# Side-chain changes in a nanobody against an insect DRBM domain-containing protein

The starting design was a nanobody (VHH) modelled against a DRBM domain-containing protein from Neoptera, with its three binding loops (CDRs) lying across the target's helices and an adjoining loop.

Target sequence: MLQSAVLKVQTFNYVQFLQEIASEQQFEVTYVDIEEKTITGKCQCLVQLSTLPVAVCHGQGGTSKEAQTEAALHALEYLKIMTRK

Starting nanobody: DVQLQESGGGLVQAGGSLRLSCAASGSIDSFLVVGWWRQAPGKEREFVARIAFTGATKLADSVKGRFTISIDSAENTLALQMNRLKPEDTAVYYCFAILRNEYWGQGTQVTVSS

Structure prediction before any mutation:
């Protein structure tokens, strides 16, 4: 979390947002960290959504938290496509 | 590139109402979430309200019952109806939209006089 004395740049919390959607739509969200790093040394994470059908999305980042965040973002993008209006 | 432009700010007496609008250069329906943040002088930005791609809304506790967030897909705009305004609501109000990137408008000033 960034902190500033004058102006704070806000970063949207995709993990929290995905959980809010999951609660609303009544599905479960499960994160699994992948022990192996990517070829460039990045952490990896999978997120599984207990939707019908089940969805699995991948994320990576310099930390496990960043990888989890990217996995959550990919899951949200998937959900938006699947709920296309 | 997405551009967001707020309008509808101004000076209003306490107890009054204002309606803010946010126009988007792209489709307002294309985002995961759209909403409003505000920043009072000398304070950090504060969440106000958002509406998700599912249609679900969330409002800050400080504005629940007074503010309403909505999307007009035909006009391609996001709106914030602000009723029973208080001096504490005085701030610059920013429209935001989230997909892969965070997009922010330039802000519109709302001033509530006692």
């Amino acid at each position: 979390m960034l902190q500033s004395a004058v102006l704070k740049v806000q970063t949207f919390n995709y993990v929290q947002f995905l959980q809010e959607i999951a609660s609303e739509q009544q599905f479960e969200v499960t994160y699994v960290d992948i022990e192996e790093k990517t070829i460039t040394g990045k952490c990896q994470c999978l997120v599984q959504l207990s939707t019908l059908p089940v969805a699995v999305c991948h994320g990576q980042g310099g930390t496990s938290k960043e990888a989890q965040t990217e996995a959550a973002l990919h899951a949200l993008e998937y959900l938006k496509i699947m709920t296309r209006k | 590139d997405v551009q967001l432009q707020e309008s509808g700010g101004g000076l209003v007496q306490a107890g009054g109402s204002l309606r803010l609008s946010c126009a988007a250069s792209g489709s307002i329906d294309s985002f995961l979430v759209v909403g409003w943040w505000r920043q009072a002088p000398g304070k950090e930005r504060e969440f106000v309200a958002r509406i998700a791609f599912t249609g679900a809304t969330k409002l800050a506790d400080s504005v629940k019952g007074r503010f309403t967030i909505s999307i007009d897909s035909a006009e391609n705009t996001l709106a914030l109806q602000m009723n029973r305004l208080k001096p504490e609501d005085t701030a610059v109000y920013y429209c935001f939209a989230i997909l892969r990137n965070e997009y922010w408008g330039q802000g519109t000033q709302v001033t509530v006089s006692s």

Residues are numbered sequentially along each chain, rather than by an antibody scheme. All structures and binding effects were computed, not measured, and may be mistaken.

Binder Val33, Ala52 and Ile98 covered an aromatic patch formed by target Phe12, Tyr14 and Phe17, while binder Leu32 and Phe53 lay on a helical surface including target Ile21, Leu76, Leu79 and Lys80. Binder Arg50 and Lys58 formed salt bridges with target Glu20, as did binder Arg100 with target Glu77. Each round altered the best nanobody so far, called the parent.

## Round 1

The first change was alanine 56 to glycine, in CDR2, where the alanine had grazed target Glu24. The variant came out ahead in the prediction and became the parent. Glycine remained just as peripheral, and binder Phe53 lost a backbone hydrogen bond to target Lys85, so the contacts did not explain the gain.

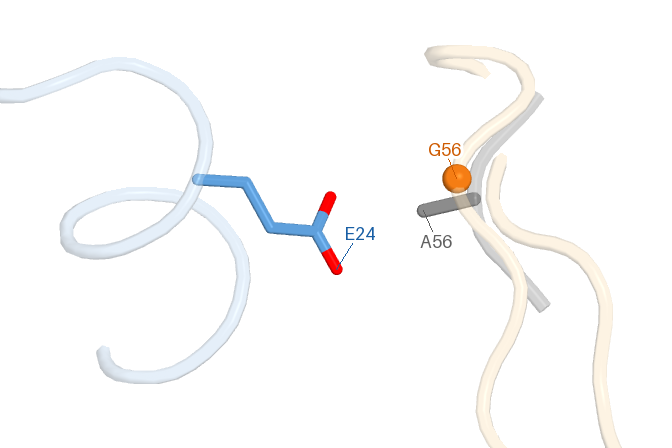
Alanine 56 to glycine beside target Glu24, with the old side chain gray, the new residue orange and the target blue. Here and below, any dashes link polar atoms that lie close in one sampled model; the text goes by what most predictions agree on, which may be fewer bonds.

## Round 2

In CDR1, aspartate 29, in marginal contact with target Lys80, was changed to serine. Predicted affinity was about the same, and the parent stayed. Serine made a backbone hydrogen bond to target Arg84, apparently with little net benefit.

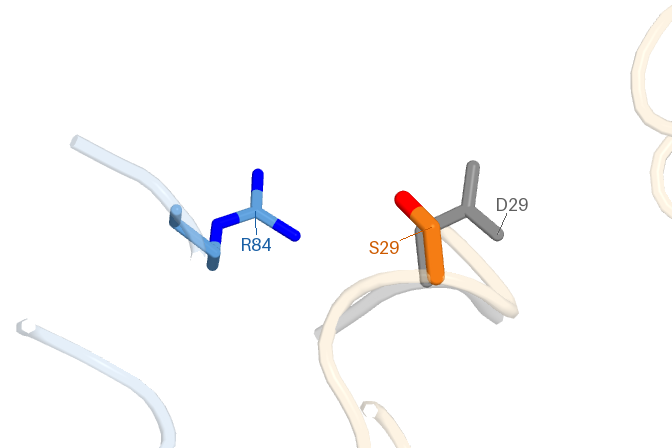
Aspartate 29 to serine, with target Arg84.

## Round 3

Changing arginine 100 to asparagine replaced a CDR3 side chain that lay against target Glu77 and paired with its charge. The variant finished level in the prediction and was not kept. Asparagine only brushed target Tyr14, and binder Thr54 lost its hydrogen bond to target Glu24. The salt bridge seemed dispensable, as those exposed to water often are.

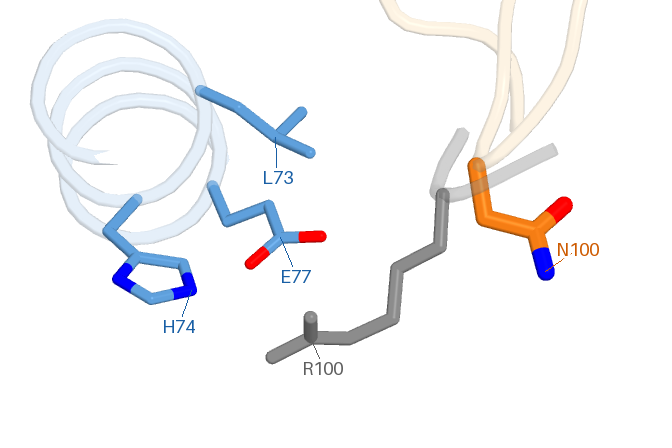
Arginine 100 to asparagine, with target Leu73, His74 and Glu77.

## Round 4

This round combined phenylalanine 53 to isoleucine in CDR2 with glutamate 102 to tyrosine in CDR3. The phenylalanine had rested on target Ile21, Leu79 and Lys80. The glutamate had contacted target Thr11 and Phe12, hydrogen bonding to the latter's backbone.

Predicted affinity was far lower, and both changes were dropped. The nanobody could not be placed reliably, leaving no new contacts to interpret. Isoleucine may have covered the hydrophobic surface poorly, or tyrosine may have crowded the target loop, but the effects could not be separated.

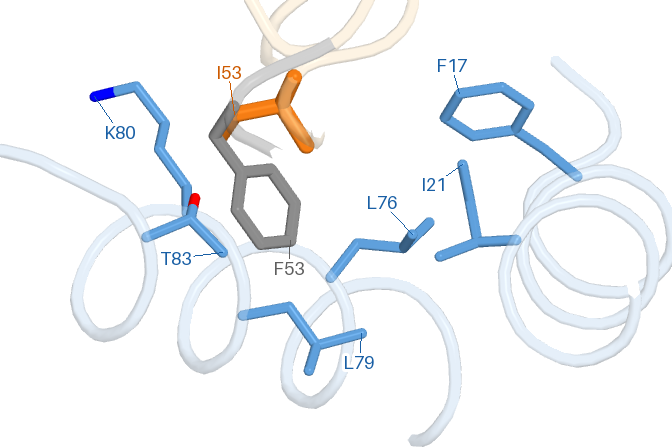
Phenylalanine 53 to isoleucine, with target Phe17, Ile21, Leu76, Leu79, Lys80 and Thr83.

## Round 5

Glutamate 102, lying against target Thr11 and bonded to the backbone of target Phe12, was next changed to serine. The prediction hardly moved, so the parent was retained. Serine merely skimmed target Gln10, Thr11 and Phe12. Gains elsewhere, including binder Leu32 against target Tyr14 and binder Phe53 against target Leu76, may have offset the lost hydrogen bonding.

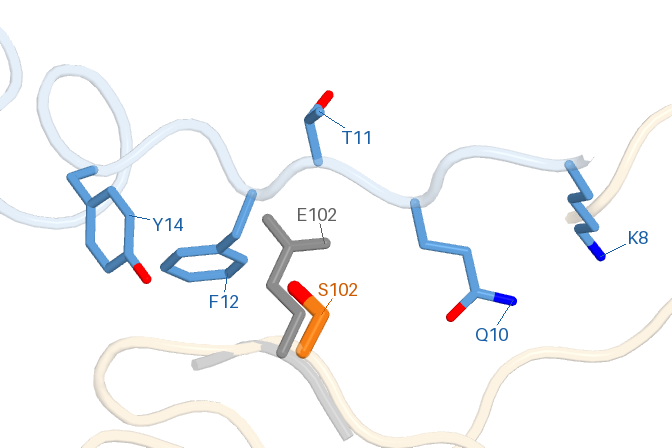
Glutamate 102 to serine, with target Lys8, Gln10, Thr11, Phe12 and Tyr14.

## Round 6

The change of leucine 99 to glycine removed a CDR3 side chain in only light contact with target Tyr14 and Leu73. Predicted affinity was higher, and glycine was carried forward. Its backbone formed a hydrogen bond to target Tyr14 that the parent lacked, although binder Thr54 lost its bond to target Glu24. A smaller residue may have let the loop settle more easily against the target.

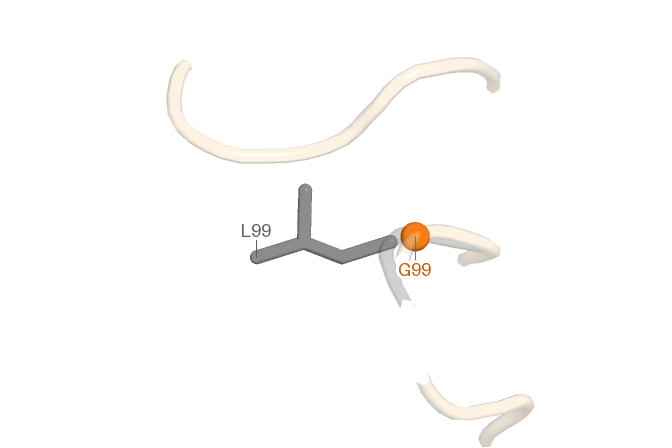
Leucine 99 to glycine, with no target residue near enough to be drawn.

## Round 7

Serine 30, in CDR1 at the fringe of target Lys80, was changed to alanine. Variant and parent were about even in the prediction, and serine stayed. Alanine was equally peripheral, suggesting that the hydroxyl contributed little. Elsewhere, binder Arg100 gained contact with target Leu73.

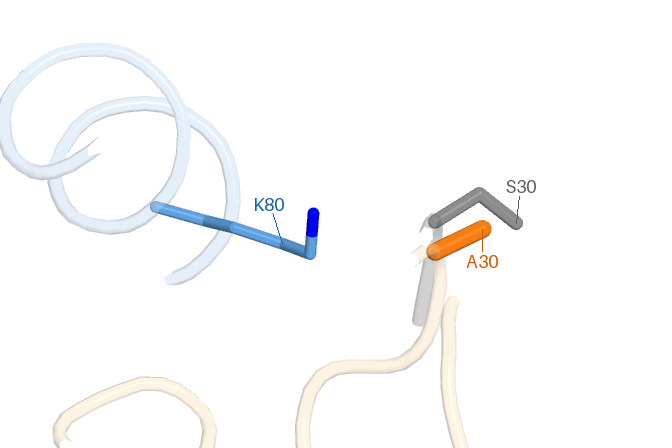
Serine 30 to alanine, with target Lys80.

## Round 8

The neighbouring phenylalanine 31, which also only grazed target Lys80, was changed to leucine. This variant came out far behind in the prediction and was discarded. Leucine made the same faint contact, so the interface did not account for the loss. The ring may instead have supported the shape of CDR1 from within the nanobody.

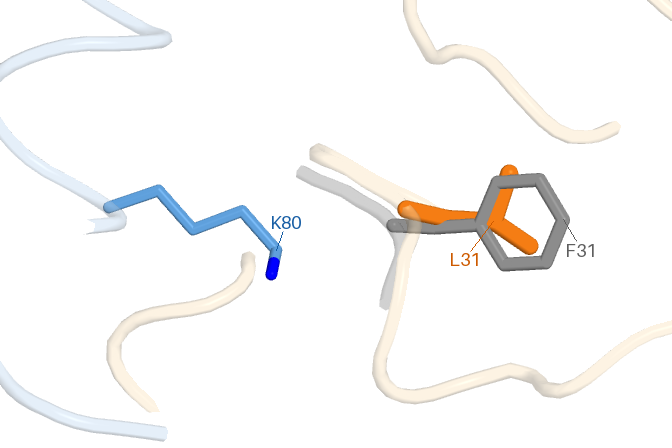
Phenylalanine 31 to leucine, with target Lys80.

## Round 9

Changing serine 30 to glutamine put a longer polar side chain where serine had brushed target Lys80. Predicted affinity was essentially unchanged, and the parent stood. Glutamine engaged that lysine no further, while the nanobody shifted and its framework Arg45 approached the like charge of target Lys8. As with alanine, the side chain here seemed to matter little.

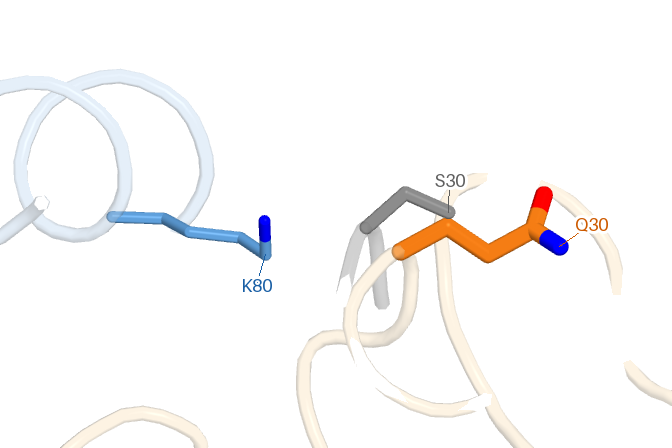
Serine 30 to glutamine, with target Lys80.

## Round 10

Glycine 99, whose backbone hydrogen bonded to target Tyr14, was changed to serine. The prediction was a near tie, and glycine remained. Serine preserved the bond, and binder Arg100 gained contact with target Leu73. A small residue thus appeared sufficient, without glycine's particular flexibility.

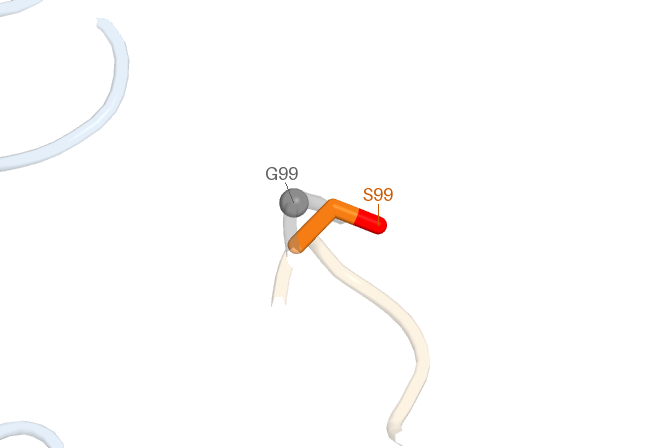
Glycine 99 to serine, with no target residue near enough to be drawn.

## Round 11

Two changes came together: leucine 32 to isoleucine in CDR1 and arginine 100 to isoleucine in CDR3. The leucine had sat against target Tyr14, Leu76 and Lys80, and the arginine had formed a salt bridge with target Glu77.

The pair fell far behind in the prediction and was rejected. In a shifted pose, binder Ile32 exchanged target Tyr14 for Phe17, and binder Ile100 scarcely reached target Glu77. Despite added packing elsewhere, binder Gly99 and Glu102 lost their hydrogen bonds to the target. Isoleucine branches next to the backbone and may have distorted either loop. Round 3 suggested that losing the salt bridge was not sufficient explanation.

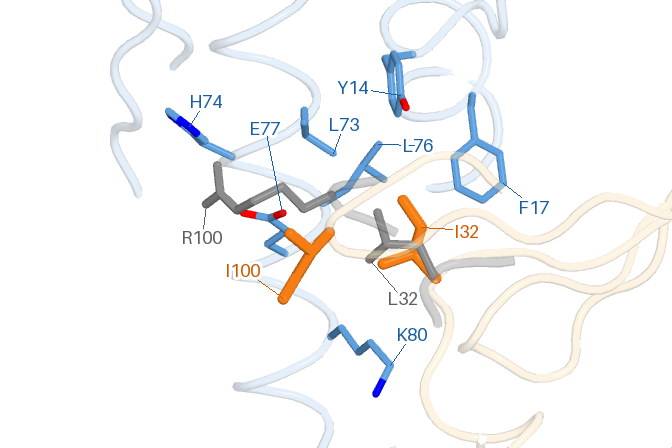
Leucine 32 and arginine 100 each to isoleucine, with target Tyr14, Phe17, Leu73, His74, Leu76, Glu77 and Lys80.

## Round 12

Isoleucine 98, a CDR3 residue resting on target Phe12 and Tyr14, was changed to leucine. Predicted affinity was lower, so the parent was kept. Leucine touched both rings and some contacts formed elsewhere, but binder Asp29, Gly99 and Arg100 lost their polar links to target Lys80, Tyr14 and Glu77, respectively. Moving the branch point outward may have altered how the loops were seated.

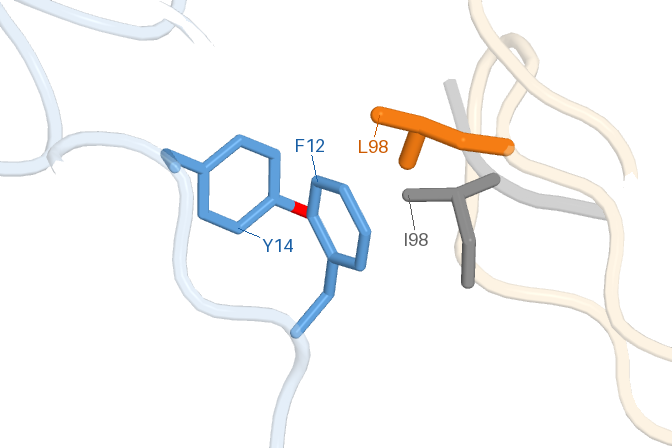
Isoleucine 98 to leucine, with target Phe12 and Tyr14.

## Round 13

Aspartate 29 to serine was paired with isoleucine 98 to valine. In this parent, the aspartate made a backbone hydrogen bond to target Lys80, and the isoleucine lay on target Phe12 and Tyr14.

Together they came out ahead in the prediction, and both were adopted. Each new residue kept those contacts, and binder Arg100 gained a backbone hydrogen bond to target Tyr14. Valine, branched like isoleucine but shorter, may have let CDR3 sit closer. The serine had been neutral on an earlier parent, but valine was never tested alone, so the credit remained uncertain.

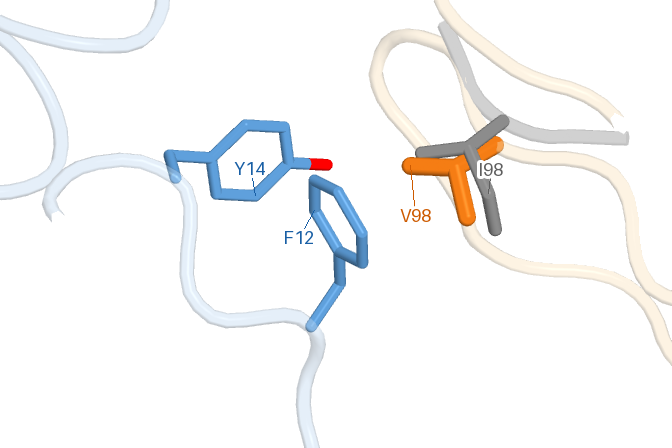
Isoleucine 98 to valine, with target Phe12 and Tyr14.

## Round 14

In CDR1, valine 33, which contacted target Phe12 and Phe17, was changed to methionine. Higher predicted affinity made this variant the parent. Methionine met the same rings, so the gain probably reflected a better fit: its long, flexible side chain and polarizable sulfur generally suit aromatic surfaces.

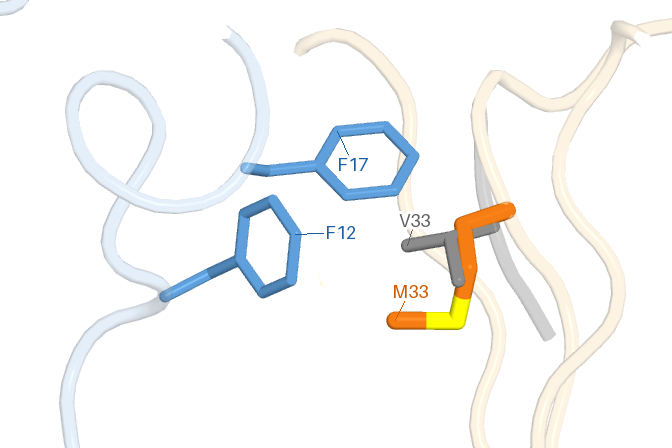
Valine 33 to methionine, with target Phe12 and Phe17.

## Round 15

Leucine 32 to histidine was combined with valine 98 to glutamate. The leucine had touched target Tyr14, Leu76 and Lys80, and the valine had touched target Phe12 and Tyr14.

The prediction put the variant far behind, and neither change was retained. Histidine kept only target Leu76. Glutamate stayed on both rings and hydrogen bonded to target Tyr14, while binder Gly99 lost its own bond to that residue. Burying a charge, thinning the hydrophobic packing, or both could have caused the loss.

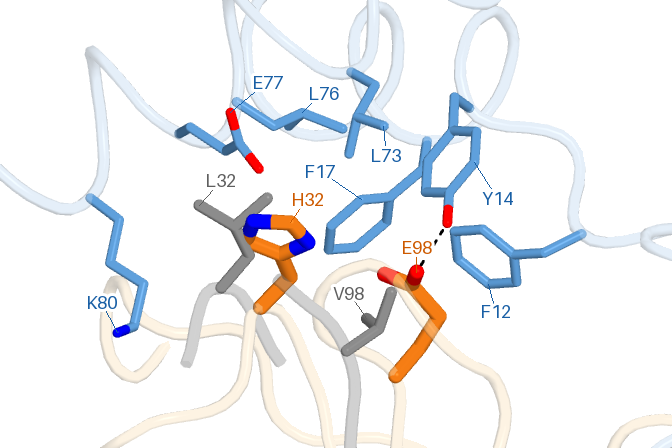
Leucine 32 to histidine and valine 98 to glutamate, with target Phe12, Tyr14, Phe17, Leu73, Leu76, Glu77 and Lys80.

## Round 16

Arginine 50 in CDR2, which formed salt bridges with target Glu20 and Glu24, was changed to isoleucine. Predicted affinity was much lower, and arginine stayed. Isoleucine found no consistent partner, and binder Lys58 also lost its bridge to target Glu20. This acidic patch was probably left without a compensating positive charge.

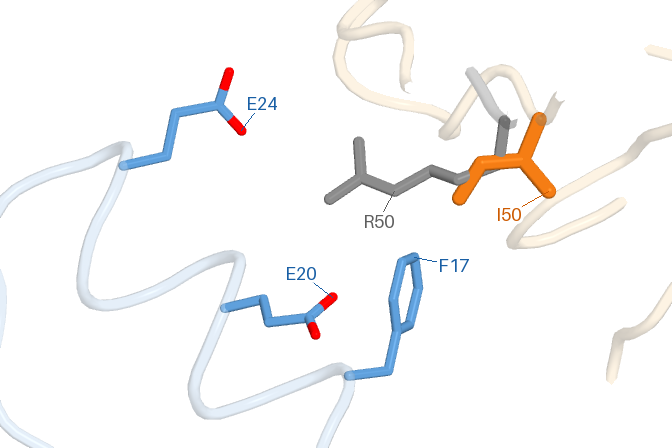
Arginine 50 to isoleucine, with target Phe17, Glu20 and Glu24.

## Round 17

Serine 29, linked to target Lys80 by a backbone hydrogen bond, was changed to glycine. No clear difference emerged in the prediction, and serine was retained. Glycine made the same bond, consistent with an interaction that needed no side chain.

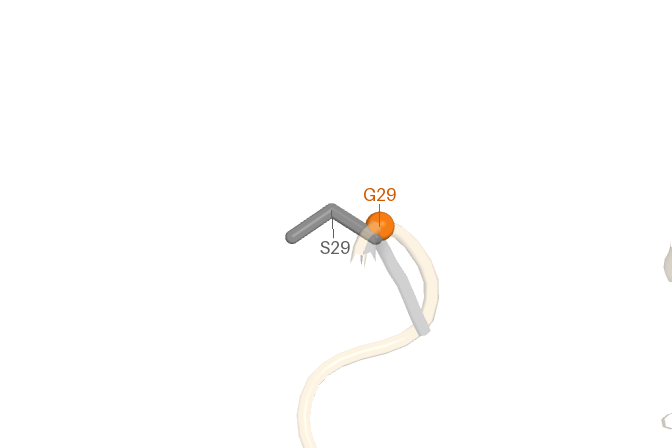
Serine 29 to glycine, with no target residue near enough to be drawn.

## The final design

The best design was the one from round 14, which came out far ahead of the start in the prediction and had a confidently modelled interface. It carried aspartate 29 to serine, valine 33 to methionine, alanine 56 to glycine, isoleucine 98 to valine and leucine 99 to glycine.

Final nanobody: DVQLQESGGGLVQAGGSLRLSCAASGSISSFLMVGWWRQAPGKEREFVARIAFTGGTKLADSVKGRFTISIDSAENTLALQMNRLKPEDTAVYYCFAVGRNEYWGQGTQVTVSS

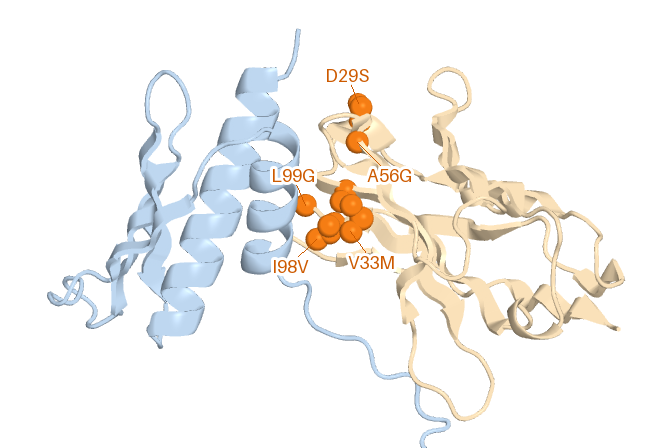
The whole final complex, with the target pale blue, the binder pale orange and side chains that differ from the start as orange spheres.

## What the predictions favored

The predictions favored closely fitted hydrophobic residues over target Phe12, Tyr14 and Phe17: methionine at binder position 33 and, in the best combination, valine at 98. Beside these, they preferred glycine or serine at binder position 99, with its backbone bonded to target Tyr14. They also favored a long, positive side chain at binder position 50, facing target Glu20 and Glu24.

Binder Leu32 and Phe53 covered the helical surface around target Leu76 and Lys80 and appeared worth keeping, although each was replaced only alongside another change. Binder Phe31 and Gly56 were preferred despite little direct contact. Binder positions 29 and 30 tolerated several residues, and 100 and 102 accepted smaller polar ones.

The single changes to avoid in the binder were isoleucine at 50, leucine at 31 and, less severely, leucine at 98. The predictions also strongly disfavored isoleucine at 53 with tyrosine at 102, isoleucine at both 32 and 100, and the polar pair of histidine at 32 and glutamate at 98 on the target's hydrophobic surface.